The target is the Gll0865 protein from Gloeobacterales.

Target sequence: MRKVMVTLGALAALTVGAHPAFAETPTLSAILLGGNEVSSTGQANAGDQDGIGFIHVRIDPAKGQACYSLRVDNLGKPTVFHIHNAKAGVNGSVVVDLVPPDSADPGSINKCVPADPAVAEQILNQPLEFYVNFHTEEFPDGALRGQLFYRRF

Starting binder sequence: MSDIIEKFLIEFLKELLEELLDRNYDDKETKEYFESQFENYAQNKDYEAIFQLLIQLYIEANQ

Every structure and every effect on binding described here is predicted by computation, not measured.

## Variant 1: Asp26 and Asp27

The first variant changes two loop residues of the binder, Asp26 to Ser and Asp27 to Met. The starting binder has no reliable placement on the target, so neither has known partners. The variant ranks worse. Its placement is also uncertain, leaving no contacts to explain why, and the starting sequence remains the working design.

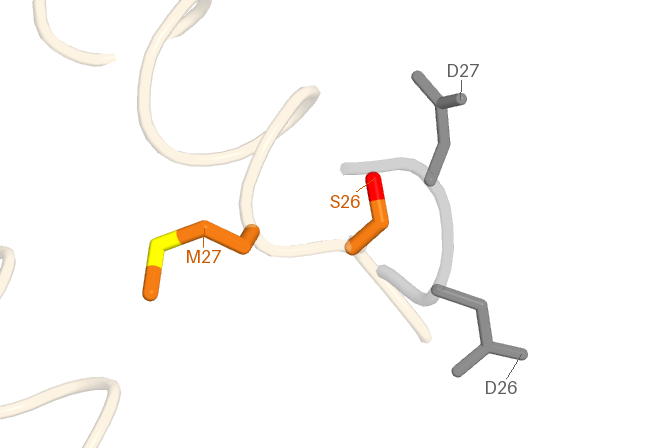
Asp26 to Ser and Asp27 to Met, with the old binder overlaid on the new pose, old side chains gray and new ones orange; target residues, blue in the close-ups, are too distant to appear here. Only one of the repeated predictions is pictured each time, with dashes for its possible hydrogen bonds; the text counts only contacts that most of the models share.

## Variant 2: Gln37

In the binder's second helix, Gln37 to Met replaces an amide of unknown contacts with a flexible hydrophobic chain. The ranking hardly moves. The binder still finds no convincing position, and Gln37 stays.

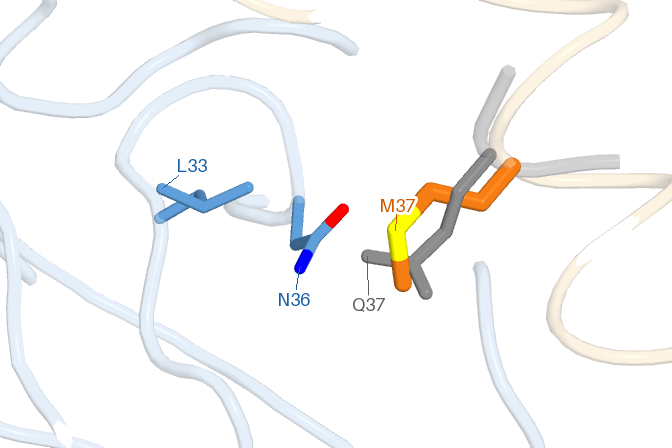
Gln37 to Met, with target Leu33 and Asn36.

## Variant 3: Tyr25 and Leu57

Two hydrophobic binder residues, neither with established contacts, shrink: Tyr25 to Gln in the loop and Leu57 to Val in the third helix. This ranks worse and is dropped. Lost hydrophobic surface could be the cost, but the pose is too uncertain to tell.

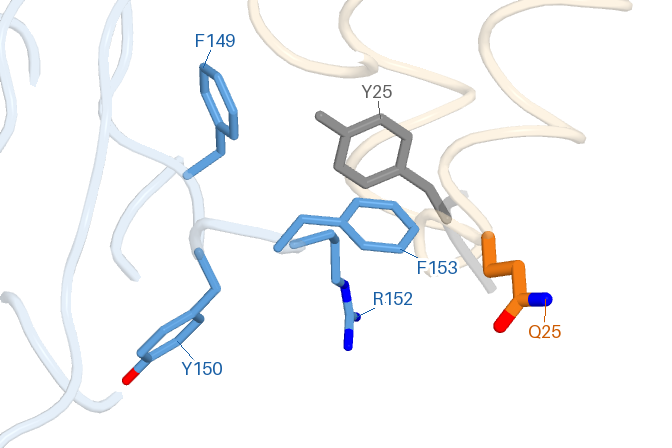
Tyr25 to Gln, with target Phe149, Tyr150, Arg152 and Phe153.

## Variant 4: Asp27 and Glu48

With the binder still unplaced, Asp27 to Glu in its loop and Glu48 to Asp in its third helix alter length while preserving charge. The variant ranks about level with the working design. No dependable pose emerges, and neither mutation is kept.

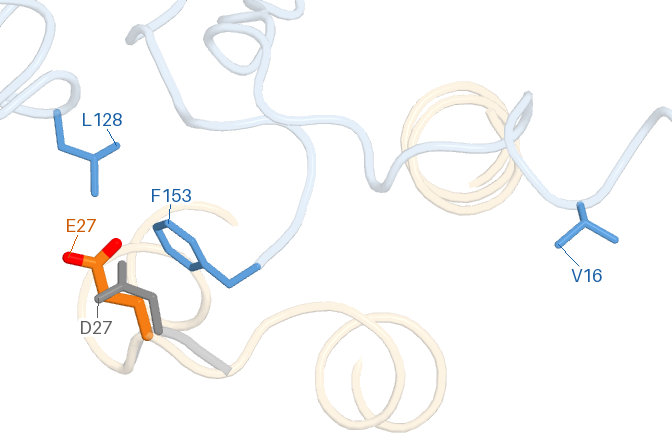
Asp27 to Glu, with target Val16, Leu128 and Phe153.

## Variant 5: Tyr41 and Gln56

Tyr41 to Met removes a ring from the binder's second helix, and Gln56 to Lys adds a charge to its third. Neither original residue has known partners. The pair ranks worse and is discarded, with no trustworthy pose to show which mutation is responsible.

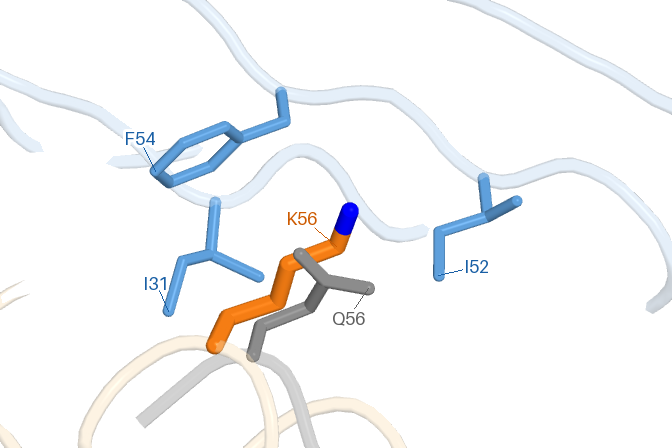
Gln56 to Lys, with target Ile31, Ile52 and Phe54.

## Variant 6: Asp27 and Ala49

Again from the unplaced starting binder, this variant combines Asp27 to Ser in the loop with Ala49 to Gln in the third helix. It ranks better and becomes the working design.

The binder now has a credible pose. Its Gln49 rests on target Gly35 and hydrogen bonds to that residue's backbone, as well as to the backbone and side chain of the target's own Gln49. Ser27 makes no lasting contact. An amide reaching backbone groups that alanine cannot is a plausible anchor, though the mutations are not tested separately.

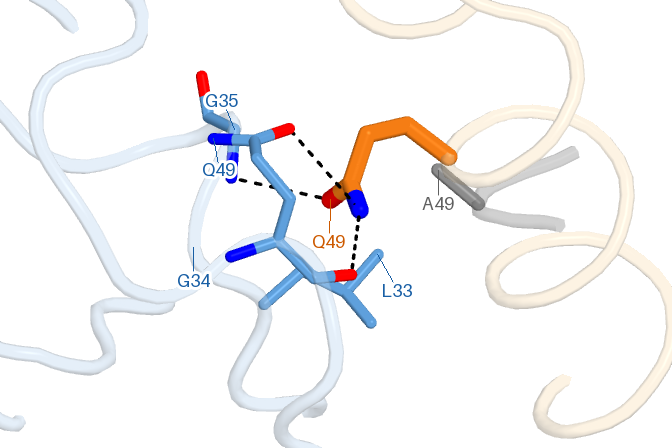
Ala49 to Gln, with target Leu33, Gly34, Gly35 and Gln49.

## Variant 7: Asp46 and Gln52

Next come Asp46 to Asn and Gln52 to Leu. Binder Asp46, in the loop before the third helix, grazes target Asn45 and Gln49, while Gln52, within that helix, lies against target Leu33 and Ile52. The result ranks better, and both are carried forward.

Asn46 now hydrogen bonds to target Asn45 and Gln49, perhaps because an amide can donate as well as accept. Leu52 keeps the same hydrophobic partners and probably suits them better. Either could account for the gain.

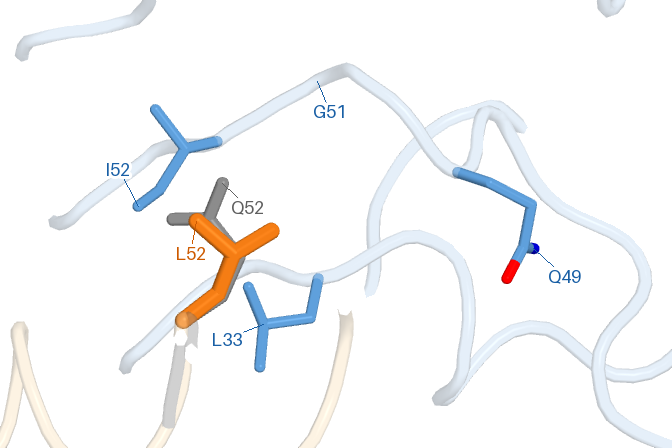
Gln52 to Leu, with target Leu33, Gln49, Gly51 and Ile52.

## Variant 8: Asn24

At the end of the binder's first helix, Asn24 only brushes target Arg152. The single mutation Asn24 to Tyr ranks better and is kept.

The tyrosine is hardly more engaged with Arg152, so local contacts do not explain the result. Binder Glu60 gains a hydrogen bond to target Ser29, which may reflect a small shift in how the binder sits.

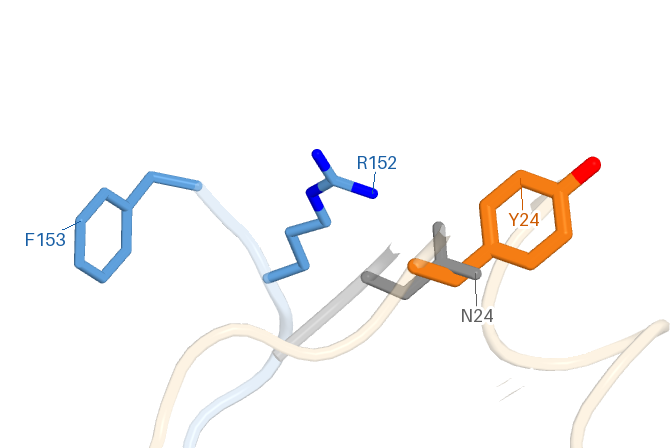
Asn24 to Tyr, with target Arg152 and Phe153.

## Variant 9: Tyr25, Asp26 and Glu60

Here the mutations are Tyr25 to Trp, Asp26 to Glu and Glu60 to Tyr. In the binder's loop, Tyr25 leans on target Phe149 and Asp26 skims Arg152. Glu60, in the third helix, hydrogen bonds to target Ser29 and His56 and forms a salt bridge with Arg151. Together they rank worse, and none is kept.

Trp25 scarcely reaches Phe149, and Glu26 has no stable partner. Tyr60 retains the Ser29 bond and lies against Ser29, Phe54, His56, Phe149 and Arg151, but the salt bridge is gone, and binder Gln63 now bonds to His56 instead. Poorer packing at 25 or the changes at 60 may be the cost.

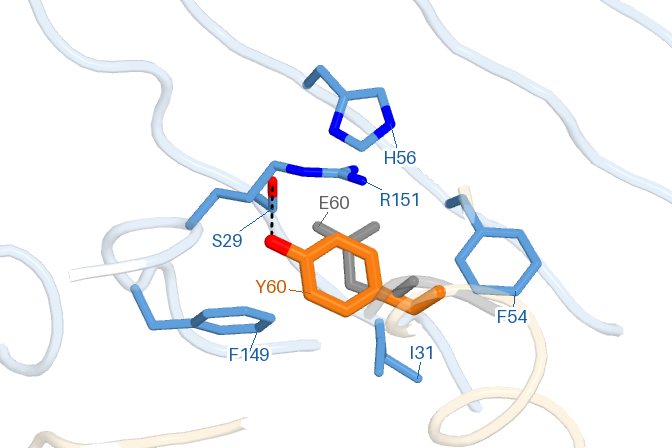
Glu60 to Tyr, with target Ser29, Phe54, His56, Phe149 and Arg151.

## Variant 10: Gln37 and Glu48

Gln37 to Arg and Glu48 to Lys make the binder more positive. Gln37 touches and hydrogen bonds to target Asn36, whereas Glu48 has no regular partner. This variant ranks better and takes over as the working design.

Arg37 keeps the Asn36 contacts and adds a hydrogen bond to the target's Gly35 backbone. Lys48 forms a salt bridge with target Asp50, plausibly turning repulsion into attraction. Binder Asn40 and Asn44 also engage target Asn45. Both mutations look useful, but their shares are unknown.

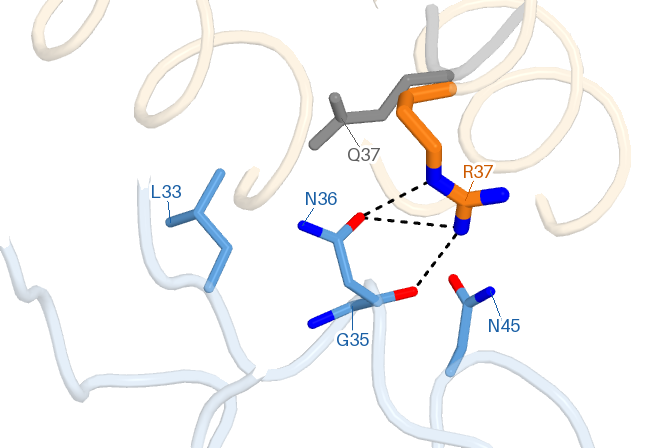
Gln37 to Arg, with target Leu33, Gly35, Asn36 and Asn45.

## Variant 11: Lys28, Leu57 and Ile59

This variant carries Lys28 to Glu, Leu57 to Ala and Ile59 to Val. Binder Lys28, in the second helix, makes no consistent contact; in the third, Leu57 sits against target Ile31 and Ile59 against Phe54. It ranks worse and is set aside.

Glu28 has no partner either, and Val59 still meets Phe54, but Ala57 all but loses Ile31. Binder Arg37 also gives up its hydrogen bonds to target Gly35 and Asn36, while Glu60 picks up Phe149. Thinner hydrophobic packing at 57 is a likely, unisolated cause.

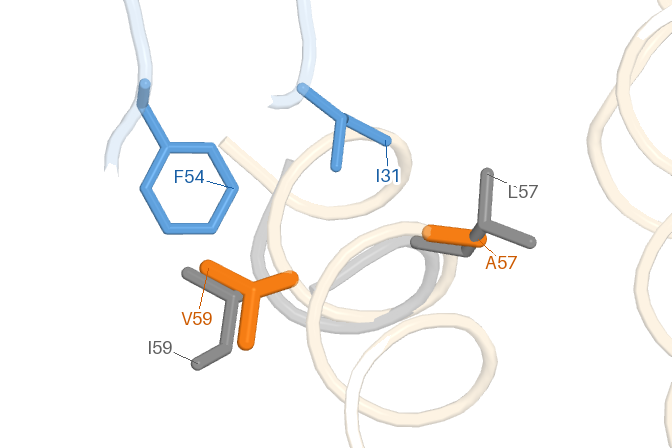
Ile59 to Val and Leu57 to Ala, with target Ile31 and Phe54.

## Variant 12: Phe8 and Asn62

Phe8 to Glu in the binder's first helix and Asn62 to Ser in its third alter residues with no sustained target contact. The ranking is worse, so both are dropped.

Glu8 stays off the target, Ser62 just grazes target Arg151, and binder Asn44 slips off target Asn45. These changes explain little; replacing phenylalanine with a charge may instead disturb the binder's own core.

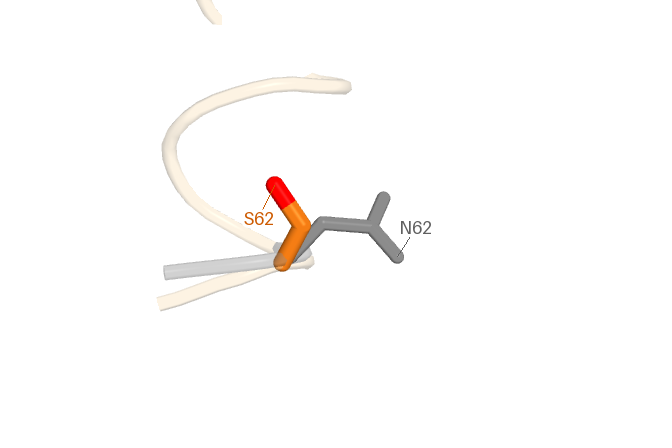
Asn62 to Ser, with no target residue near enough to draw.

## Variant 13: Gln43 and Ile59

Gln43 to Lys, at a second-helix binder position without stable target contacts, is paired with Ile59 to Val, which lies on target Phe54. The ranking is essentially unchanged, and the working design stands.

Lys43 finds no partner, and valine seems sufficient to meet Phe54. Binder Arg37 loses its hydrogen bonds to target Gly35 and Asn36, but Asn40 takes up the Gly35 backbone, perhaps compensating.

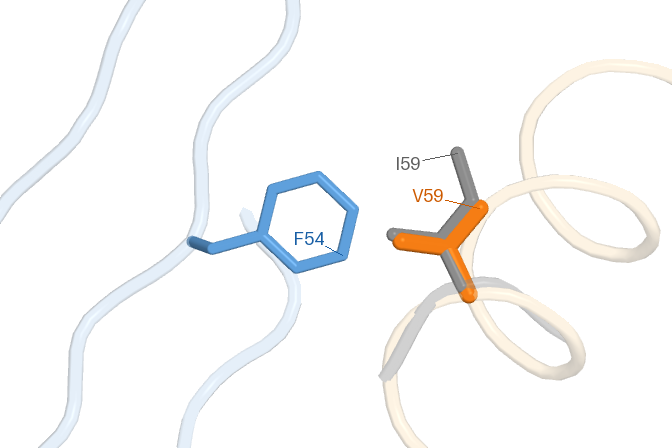
Ile59 to Val, with target Phe54.

## Variant 14: Gln56 and Glu60

The binder's third helix receives Gln56 to Gly and Glu60 to Ile. Gln56 contacts target Ile31, Leu33, Ile52 and Phe54 and hydrogen bonds to the Gly53 backbone. Glu60 touches Phe54 and has its polar links to Ser29, His56 and Arg151. The variant ranks about the same and is not adopted.

Gly56 only brushes Ile31 and Phe54, while Ile60 packs against both and Phe149. Binder Tyr41 gains target Leu33, Gln63 bonds to His56, and Leu52 leaves Ile52. New hydrophobic packing may offset the lost polar contacts.

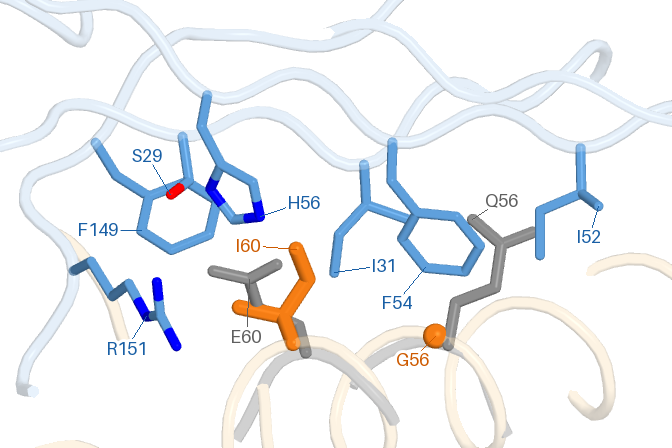
Glu60 to Ile and Gln56 to Gly, with target Ser29, Ile31, Ile52, Phe54, His56, Phe149 and Arg151.

## Variant 15: Glu11, Gln56 and Ala61

Now Gln56 to Gly comes with Glu11 to Lys in the binder's first helix and Ala61 to Gly in its third. Only Gln56 steadily contacts the target, along the hydrophobic patch and the Gly53 backbone. The combination ranks better, and all three enter the working design.

The contacts do not explain this. Lys11 and Gly61 have no partners, Gly56 makes only glancing contact with target Ile31, Ile52 and Phe54, and binder Leu52 loses target Leu33 and Ile52. Removing a polar side chain from a hydrophobic patch might help, as might the charge reversal, but neither is isolated.

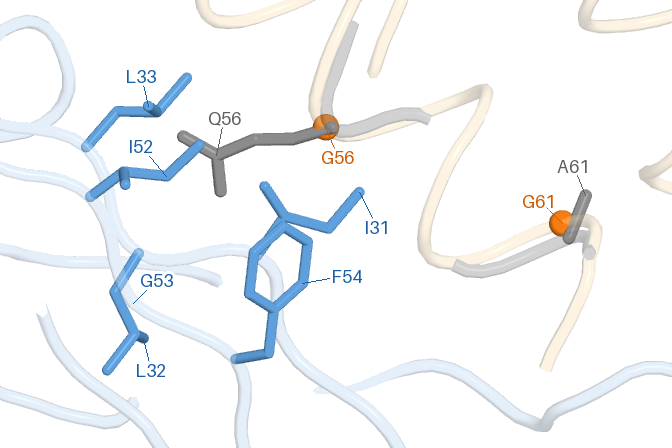
Gln56 to Gly and Ala61 to Gly, with target Ile31, Leu33, Ile52, Gly53 and Phe54.

## Variant 16: Ile55 and Ile59

Ile55 to Lys and Ile59 to Val both fall in the binder's third helix, where Ile55 has no persistent target contact and Ile59 meets target Phe54. There is no real change in rank, and neither is retained.

Lys55 remains unpaired and Val59 keeps Phe54, which probably explains the tolerance. Binder Asn40 loses its hydrogen bond to target Asn45 at no evident cost.

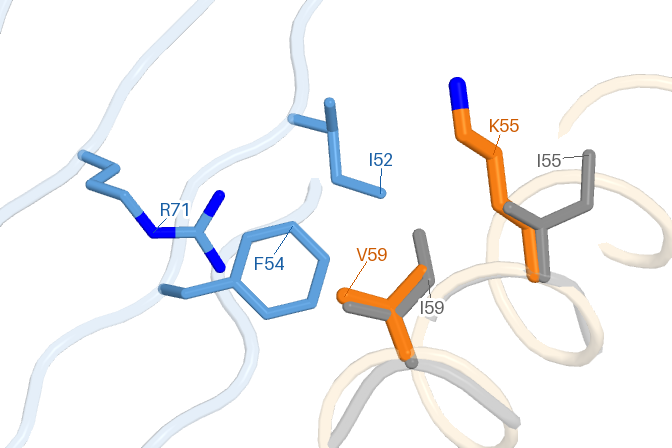
Ile59 to Val and Ile55 to Lys, with target Ile52, Phe54 and Arg71.

## Variant 17: Tyr41, Ile59 and Glu60

The mutations are Tyr41 to Phe, Ile59 to Val and Glu60 to Ile. Binder Tyr41 rests on target Gly35 and hydrogen bonds to Asn36, and Ile59 touches Phe54. Glu60 lies on Ile31, Phe54 and Phe149 while linking to Ser29, His56 and Arg151. This ranks on a par with the working design, which is retained.

Phe41 trades the Asn36 bond for packing on Leu33, and Val59 keeps Phe54. Ile60 preserves the hydrophobic contacts without the polar ones, though binder Gln63 bonds to His56. The Asn40 bond to target Asn45 disappears, as does packing by binder Lys48 and Gln49 on target Gln49. Gains and losses may roughly cancel.

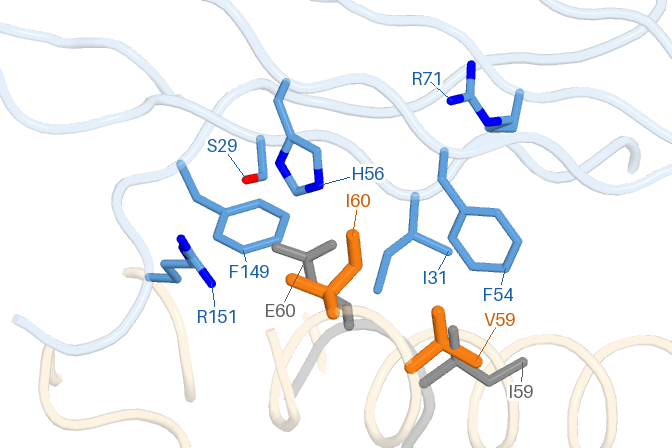
Glu60 to Ile and Ile59 to Val, with target Ser29, Ile31, Phe54, His56, Phe149 and Arg151.

## What the target wants

The best design is variant 15, which accumulates the mutations of variants 6, 7, 8 and 10. It ranks far better than the start and has a confidently predicted interface.

Final binder sequence: MSDIIEKFLIKFLKELLEELLDRYYDSKETKEYFESRFENYAQNKNYKQIFLLLIGLYIEGNQ

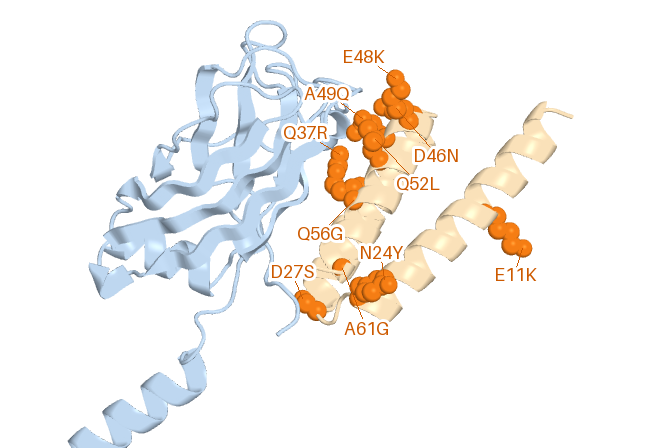
The final complex, with the target pale blue, the binder pale orange and side chains that differ from the start as orange spheres.

The predictions favor hydrogen-bonding side chains against the target's polar stretch from Gly35 to Asp50. Binder Gln49 and Arg37 reach exposed backbone, Arg37 and Tyr41 bond to Asn36, and Asn40 and Asn46 bond to Asn45. A positive residue at binder position 48 complements target Asp50.

Alongside, they favor hydrophobic cover: binder Leu53 on target Leu33, Phe34 and Leu57 on Ile31, and Tyr25, Thr30 and Phe34 on Phe149. Binder Tyr33 packs against target Ala88, Leu128 and Gln147, though positions 30, 33, 34 and 53 are never varied. Tyrosine is favored at 24, near target Arg152, for reasons that remain unclear.

Isoleucine or valine at binder position 59 serves for target Phe54, and 56 tolerates glycine. Glu60 ties together target Ser29, His56 and Arg151, yet variants with isoleucine there rank similarly, so its salt bridge appears dispensable.

The predictions argue against shrinking binder Leu57, replacing Tyr25 with glutamine or tryptophan, and putting a charge at Phe8. Each of these is seen only alongside other mutations, so they are cautions rather than established causes.